The target is a STAS/SEC14 domain-containing protein from Sphingobium.

Target sequence: MRVFSPAARGHLAFEVRERDGCVRVFGAGLWSPDEAQAHFRALEQTILKLRRERAPVRVLVNLREAAVQTAQTADLMRTWTARIYRAADRVAVVCATTLLALQIRHVANVPNLATFQDVFLAEEWIGEPDPA

Starting nanobody, numbered sequentially along the chain: EVQLVESGGGLVKPGGSLRLSCAASGFTISEALTAWFRQAPGKEREFVSAILWSGITFYARSVKGRFTISRDNAKNSLYLQMNSLRAEDTAVYYCAASEDLSVSRKAENYGYWGQGTLVTVSS

Predicted complex (target, then binder):
């Protein structure tokens, strides 16, 4: 018996790493519009708080287990990323597939964003000092 | 047909500078992930630097601050400015490209390669 996993195991979560305040997002499968909306709303509140005490913010988004999202979910991603992020913020996205990386390029409205195949490269870039 | 052609290698003394060029054809360089790798004799090919479609650049720790990757979209060309050269920078330098837009340090994730240009740093 084969079970389709991405839709049945859709998941979005994030945490803030205590030592440096880096926001770490984990995404798997396909996300419903409601799940994406709830995620981005919570993320915005967290980033607003972080920005008051340390700016600019740094976010590592691990999407190695995520599918390419539906057009409706992608529209939410476009809207929320434009609302949440500022030019000085740094966002690293780890993608397992070329199609997801293309989707991120198309929808993510984040000036300082890069996609990575390797979480270690993403971590390294996130950890670099801000430019002088 | 995708082609990458490196040039600019040569012999230079420690502390010197060289500028490598890579002319790309068969694809648009600003729409790809492009990178420089190098291979010293008897060693594995190692990542040197990459530039993403957005213009964001990445460097291996051993070259950061000394090397600068850039591109000229009008000439469809990739460059590597190498300053403060050291003996350990001696290698064949390769231009590479991937249709994947995600940065990788792993050579196996790049599908297109030039023939290489030799850089020798010697007293």
């Amino acid at each position: 018996m084969r079970v389709f996993s991405p839709a049945a195991r859709g998941h979005l979560a994030f945490e803030v790493r205590e030592r440096d305040g880096c926001v770490r997002v984990f995404g798997a499968g396909l996300w419903s519009p409601d799940e994406a909306q709830a995620h981005f709303r919570a993320l915005e509140q967290t980033i607003l708080k972080l920005r008051r005490e340390r700016a600019p913010v740094r976010v590592l988004v691990n999407l190695r287990e995520a599918a390419v999202q539906t057009a409706q979910t992608a529209d939410l991603m476009r809207t929320w990323t434009a609302r949440i992020y500022r030019a000085a913020d740094r966002v690293a996205v780890v993608c397992a597939t070329t199609l997801l990386a293309l989707q991120i390029r198309h929808v993510a409205n984040v000036p300082n964003l890069a996609t990575f195949q390797d979480v270690f490269l993403a971590e390294e870039w996130i950890g670099e000092p801000d430019p002088a | 047909e995708v082609q990458l052609v490196e040039s600019g290698g040569g012999l230079v003394k420690p502390g010197g500078s060289l500028r490598l060029s890579c002319a790309a054809s068969g694809f648009t360089i600003s729409e790809a992930l492009t990178a420089w790798f190098r291979q010293a004799p008897g060693k594995e090919r190692e990542f040197v630097s990459a530039i993403l479609w957005s213009g964001i650049t990445f460097y291996a720790r051993s070259v950061k601050g000394r090397f600068t990757i850039s591109r000229d979209n009008a000439k469809n060309s990739l460059y590597l400015q190498m300053n403060s050269l050291r003996a350990e920078d001696t290698a064949v330098y390769y231009c590479a490209a991937s249709e994947d837009l995600s940065v990788s340090r792993k050579a196996e994730n790049y599908g297109y390669w030039g023939q290489g240009t030799l850089v020798t740093v010697s007293s």

All structures and binding effects described here come from computation rather than measurement.

## Trial 1: Asp100 and Leu101

Predicted affinity class for Asp100 to Leu with Leu101 to Pro, in the binder's CDR3: improved over the starting design. Leu100 gives up hydrogen bonds to target Thr98 and Gln117. Pro101 trades packing against target Arg105 for Thr98 and Ala101, while keeping contact with Leu102 and a backbone hydrogen bond to Thr115. This trial cannot separate the two effects. Both mutations enter the template, the best design so far, against which each new variant is judged.

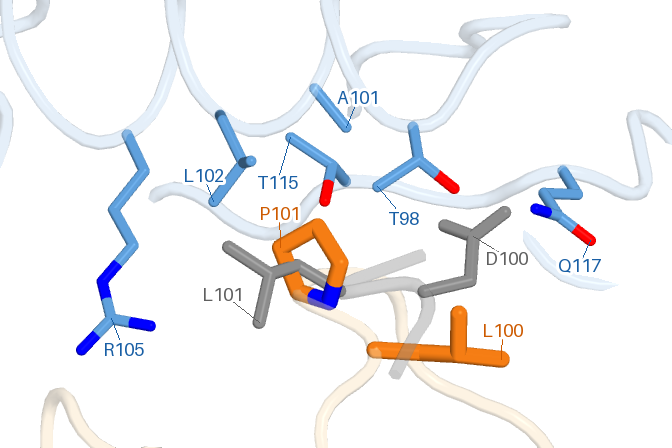
Asp100 to Leu and Leu101 to Pro, with old side chains gray, new ones orange, and target residues, including Thr98, Leu102 and Gln117, blue. Throughout, dashed lines are the polar contacts of just the one model drawn; the text goes by what most predictions agree on, which may be fewer bonds.

## Trial 2: Val103

Our model suggests that Val103 to Ala severely hinders recognition of the target. This CDR3 valine pairs its backbone with target Thr115 and rests against Phe116, whereas the variant has no reliable pose. Alanine offers the same backbone groups, so the missing hydrophobic bulk is the likely cause.

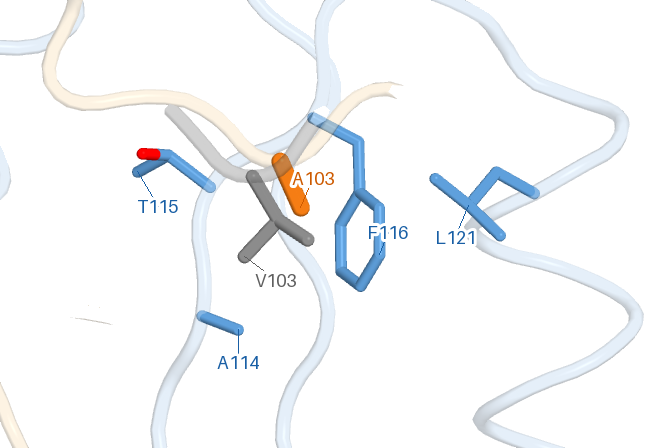
Val103 to Ala beside target Thr115 and Phe116.

## Trial 3: Ser102

With Ser102 to Asn in CDR3, affinity for the target will probably decrease. Serine hydrogen-bonds to target Thr115 and fits against both it and Phe116. The variant cannot be placed with confidence, perhaps because an amide is too large so close to the target strand.

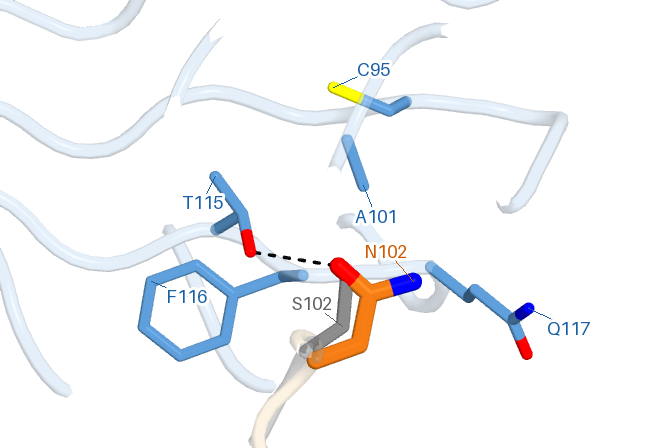
Ser102 to Asn near target Thr115, Phe116 and Gln117.

## Trial 4: Pro101

The Pro101 to His variant is predicted to bind the target worse. Proline lies against Thr98, Ala101 and Leu102 on a target helix. Histidine, which yields no dependable pose, is larger and more polar, and may fit this mostly nonpolar patch poorly.

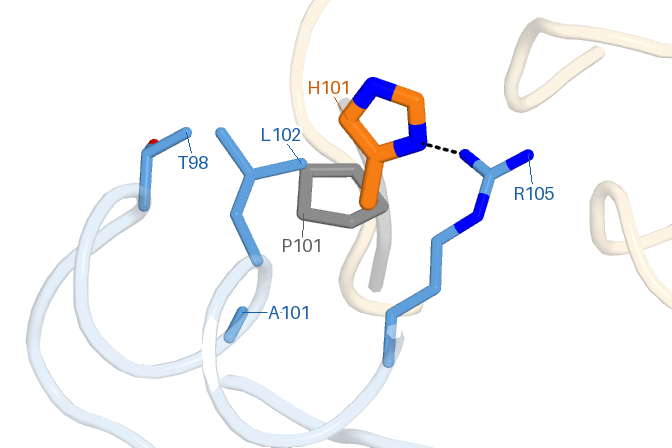
Pro101 to His against target Thr98, Ala101 and Leu102.

## Trial 5: Pro101 again

Predicted affinity class for Pro101 to Ala: compromised. The binding mode again becomes uncertain. Since a small nonpolar residue also falls short, proline's ring probably contributes something specific, either its fit against the target helix or its restraint of the loop.

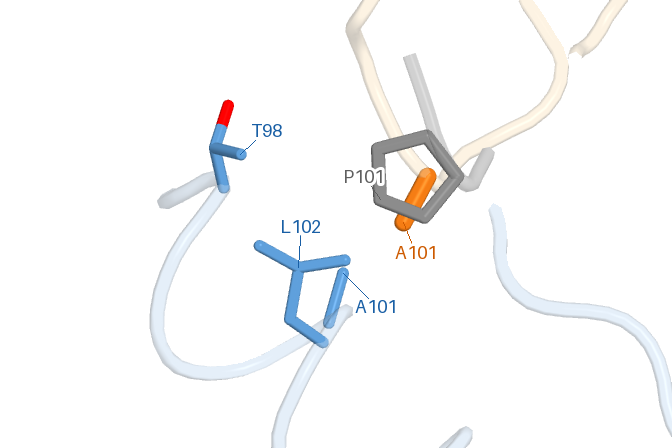
Pro101 to Ala against target Thr98, Ala101 and Leu102.

## Trial 6: Phe58

Our model suggests that Phe58 to Trp greatly hinders recognition. This CDR2 phenylalanine forms an aromatic cluster with target Phe116 and Trp125. Tryptophan gives no convincing complex despite being aromatic, which hints that the site lacks room for a second ring.

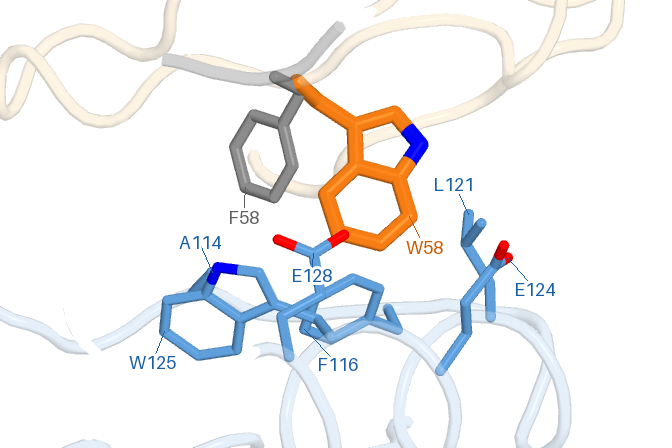
Phe58 to Trp beside target Phe116 and Trp125.

## Trial 7: Ile56 and Ser102

With Ile56 to Arg and Ser102 to Asn together, affinity will probably fall sharply. Ile56, in CDR2, lies against target Asn112, Leu113 and Trp125, and Ser102 bonds to target Thr115; the variant's contacts are uncertain. Asn102 is already unfavorable alone, and a charge beside the target tryptophan may add to the penalty.

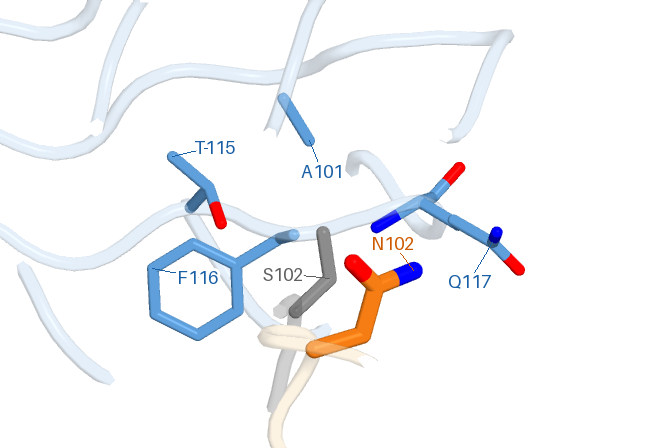
Ser102 to Asn near target Thr115 and Phe116, with the variant laid onto the template's pose.

## Trial 8: Trp53

The Trp53 to Gln variant is expected to bind far worse. The CDR2 indole packs against target Arg105, a pairing that can supply cation–π attraction. Glutamine has no aromatic face, which may explain why no trustworthy pose emerges.

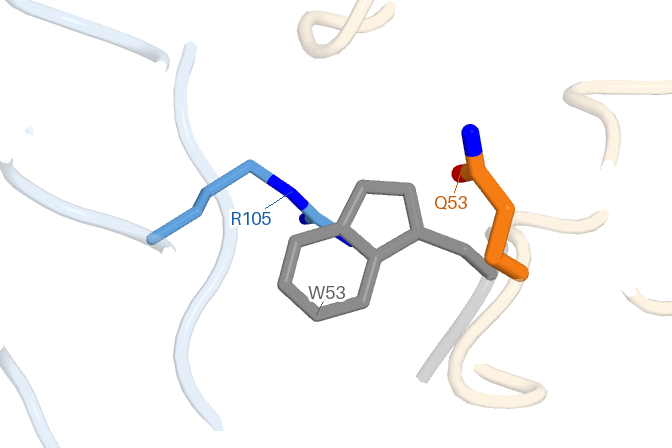
Trp53 to Gln beside target Arg105.

## Trial 9: Binder Arg105

Computed affinity class for Arg105 to Ser in CDR3: essentially unaltered. Arginine contacts target Leu121 and forms a salt bridge with Glu124, while serine hydrogen-bonds to target Asp118 instead. Binder Val103 also gains a backbone bond to target Gln117. Gains and losses appear to balance, and the template keeps arginine.

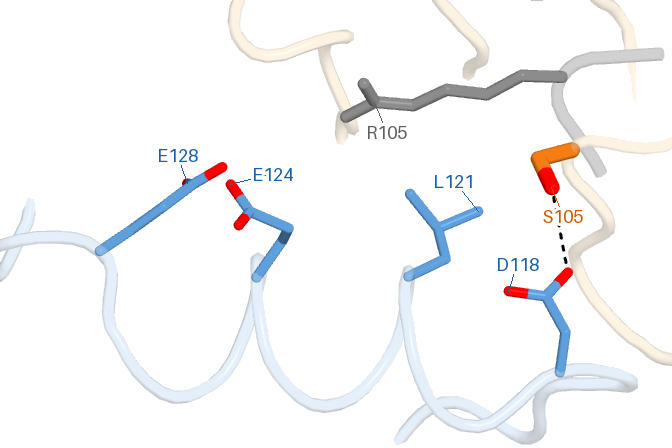
Binder Arg105 to Ser near target Asp118, Leu121 and Glu124.

## Trial 10: Ser54

Our model suggests that Ser54 to Asn, in CDR2, enhances recognition of the target. Serine only grazes target Leu113, whereas asparagine hydrogen-bonds to that residue's backbone. The longer amide apparently supplies the necessary reach, and Asn54 joins the template.

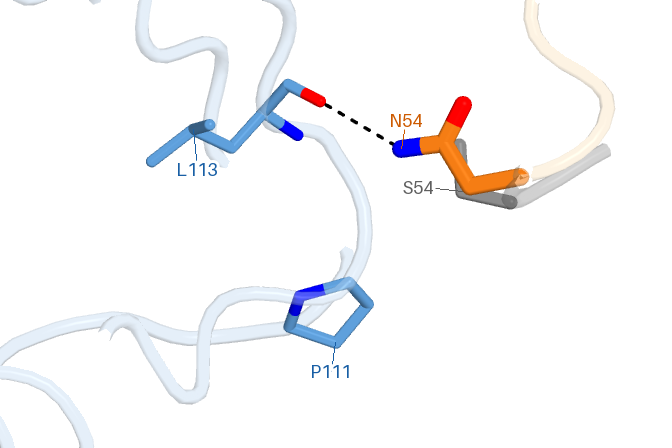
Ser54 to Asn beside target Pro111 and Leu113.

## Trial 11: Asn54

With Asn54 to Glu, affinity will probably decrease steeply. The asparagine's hydrogen bond to target Leu113 gives way to an ill-defined complex. A carboxylate cannot donate hydrogen bonds as serine and asparagine can, and may be repelled by backbone carbonyls.

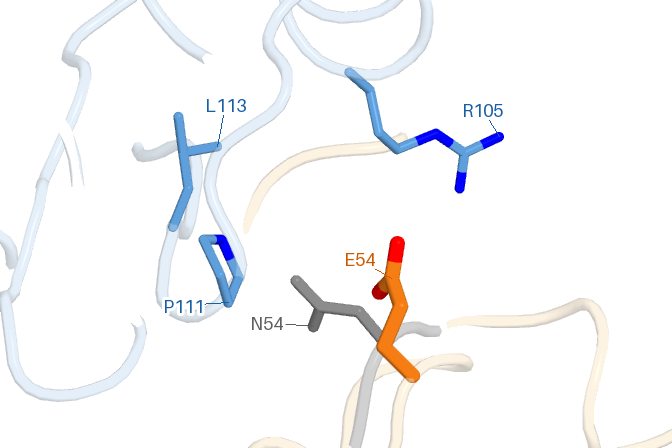
Asn54 to Glu near target Arg105, Pro111 and Leu113.

## Trial 12: Leu52

The Leu52 to Asn variant is predicted to bind better. Leucine packs against target Ala114, but asparagine merely brushes it and Leu113, so the direct contacts do not explain the gain. The benefit may lie elsewhere in CDR2, where Asn54 adds hydrogen bonds to the backbone of target Val110 and Pro111. Asn52 is carried forward.

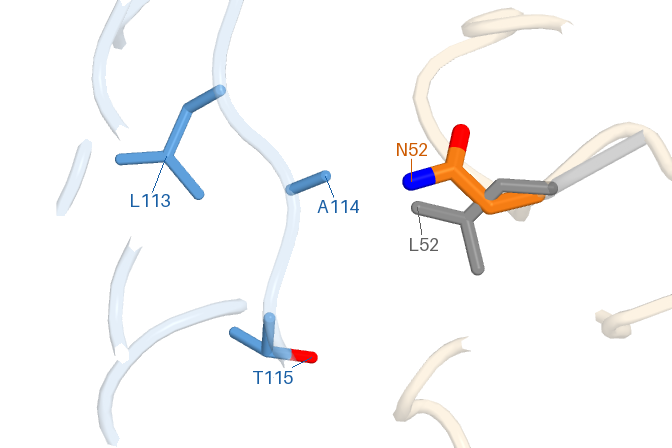
Leu52 to Asn beside target Leu113 and Ala114.

## Trial 13: Ser104

Predicted affinity class for Ser104 to Val: severely compromised. This CDR3 serine scarcely reaches target Leu121, yet the variant has no reliable pose. The contacts offer no explanation, though a β-branched residue might distort the loop.

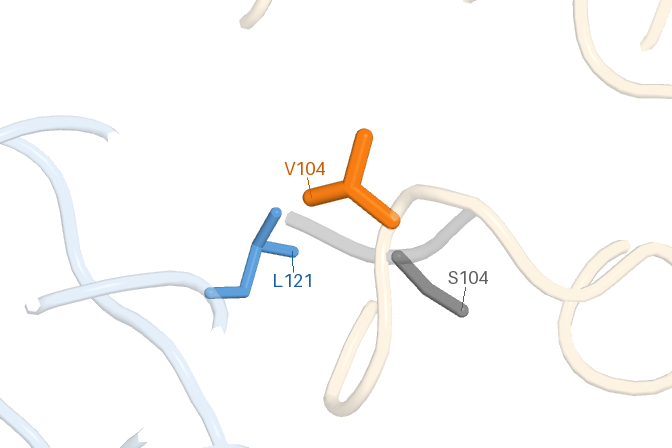
Ser104 to Val near target Leu121, with the variant laid onto the template's pose.

## Trial 14: Leu100

Our model suggests that Leu100 to Asp greatly enhances recognition. Leucine only packs against target Thr98; aspartate keeps that contact and restores hydrogen bonds to Thr98 and Gln117, polar partners well suited to a carboxylate. Asp100 returns to the template. By inference, the gain in the first trial comes from Pro101, in spite of Leu100.

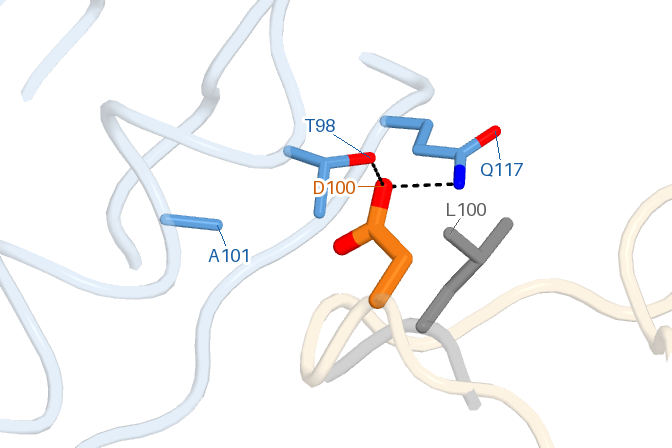
Leu100 to Asp beside target Thr98 and Gln117.

## Trial 15: Asn54 and Phe58

With Asn54 to Phe and Phe58 to Ser, affinity will probably drop a long way. One mutation removes the amide that bonds to the target backbone, the other the ring that meets target Phe116 and Trp125. The resulting pose is uncertain, and either loss could be responsible.

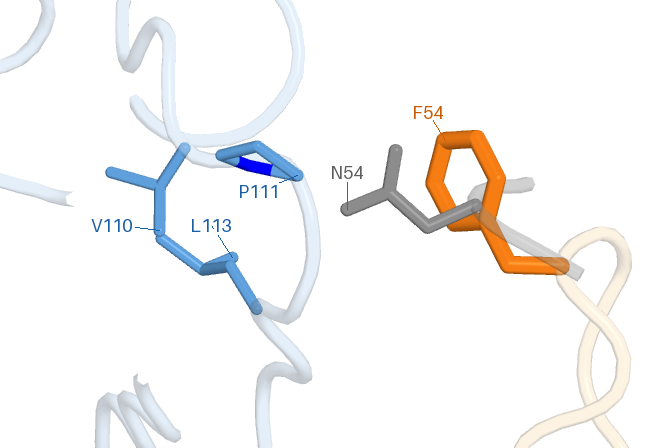
Asn54 to Phe near target Val110, Pro111 and Leu113.

## Trial 16: Asn54 again

The Asn54 to Gly variant is expected to bind worse. Asparagine bonds to the backbone of target Val110, Pro111 and Leu113, whereas glycine makes no lasting contact. A salt bridge gained between binder Arg61 and target Glu124 seems insufficient compensation.

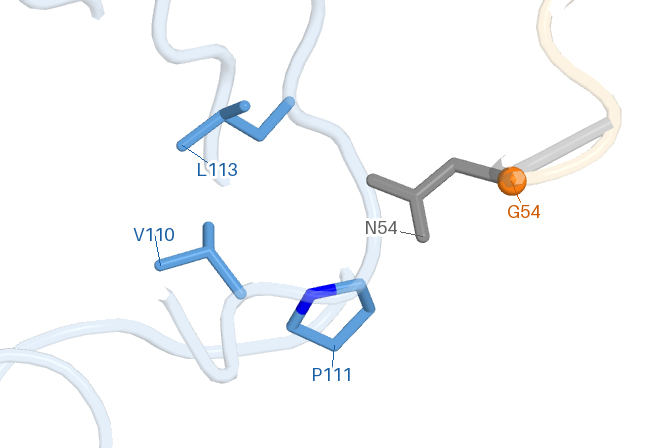
Asn54 to Gly near target Val110, Pro111 and Leu113.

## Trial 17: Trp53 and Glu99

Computed affinity class for Trp53 to Tyr with Glu99 to Asp: about unaltered. Tyrosine keeps the contact with target Arg105 but loses Leu113 and Thr115, while either acid at CDR3 position 99 only skims the target. An aromatic face against the arginine may therefore be what counts. The template is unchanged.

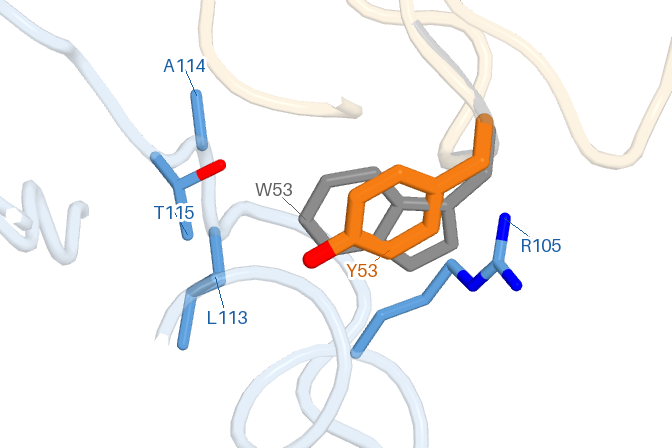
Trp53 to Tyr beside target Arg105, Leu113 and Thr115.

## Trial 18: Pro101 and Asn109

Our model suggests that Pro101 to Leu with Asn109 to Leu strongly hinders recognition. Leu101 shifts its packing from target Ala101 to Arg105, and Leu109, also in CDR3, loses a hydrogen bond to target Gln117. The result fits the earlier preference for proline, but neither mutation is isolated here.

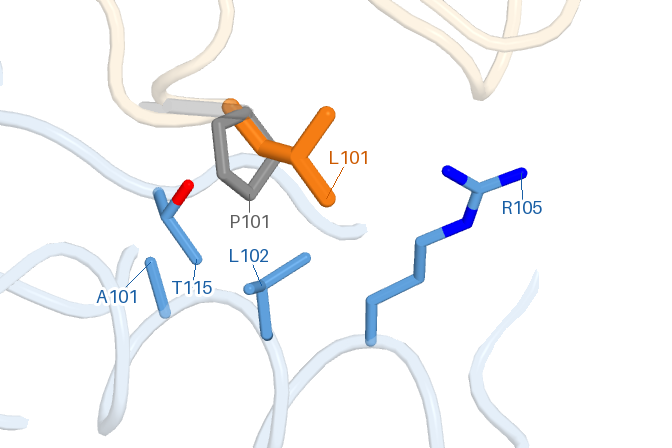
Pro101 to Leu near target Ala101, Leu102 and Arg105.

## The resulting design

The best design overall is the template from trial 14, predicted to bind far better than the starting nanobody. It carries Leu52 to Asn, Ser54 to Asn and Leu101 to Pro. In its confidently modelled interface, Asn52 also hydrogen-bonds to the backbone of target Leu113.

Final sequence: EVQLVESGGGLVKPGGSLRLSCAASGFTISEALTAWFRQAPGKEREFVSAINWNGITFYARSVKGRFTISRDNAKNSLYLQMNSLRAEDTAVYYCAASEDPSVSRKAENYGYWGQGTLVTVSS

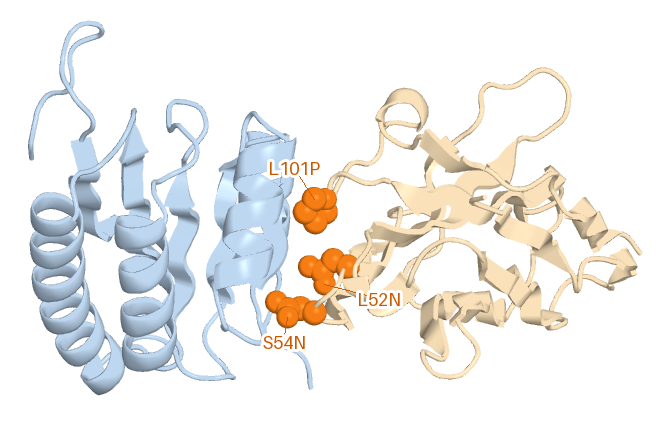
The final complex, with the target pale blue, the binder pale orange, and side chains that differ from the start as orange spheres.

## What the target wants

In the binder's CDR3, the predictions favor aspartate at 100 for target Thr98 and Gln117, proline at 101 against the helix, and small, polar Ser102 followed by hydrophobic Val103 along target Thr115 and Phe116. In CDR2, they favor neutral amides at 52 and 54 facing the target backbone, an aromatic ring at 53 against target Arg105, and nonpolar Ile56 and Phe58 around target Trp125. The salt bridge from binder Arg105 appears replaceable.

The predictions disfavor extra bulk at binder positions 58, 102 and 104, trimming Val103, replacing Pro101, removing the aromatic ring at 53, leucine at 100, and glutamate or glycine at 54.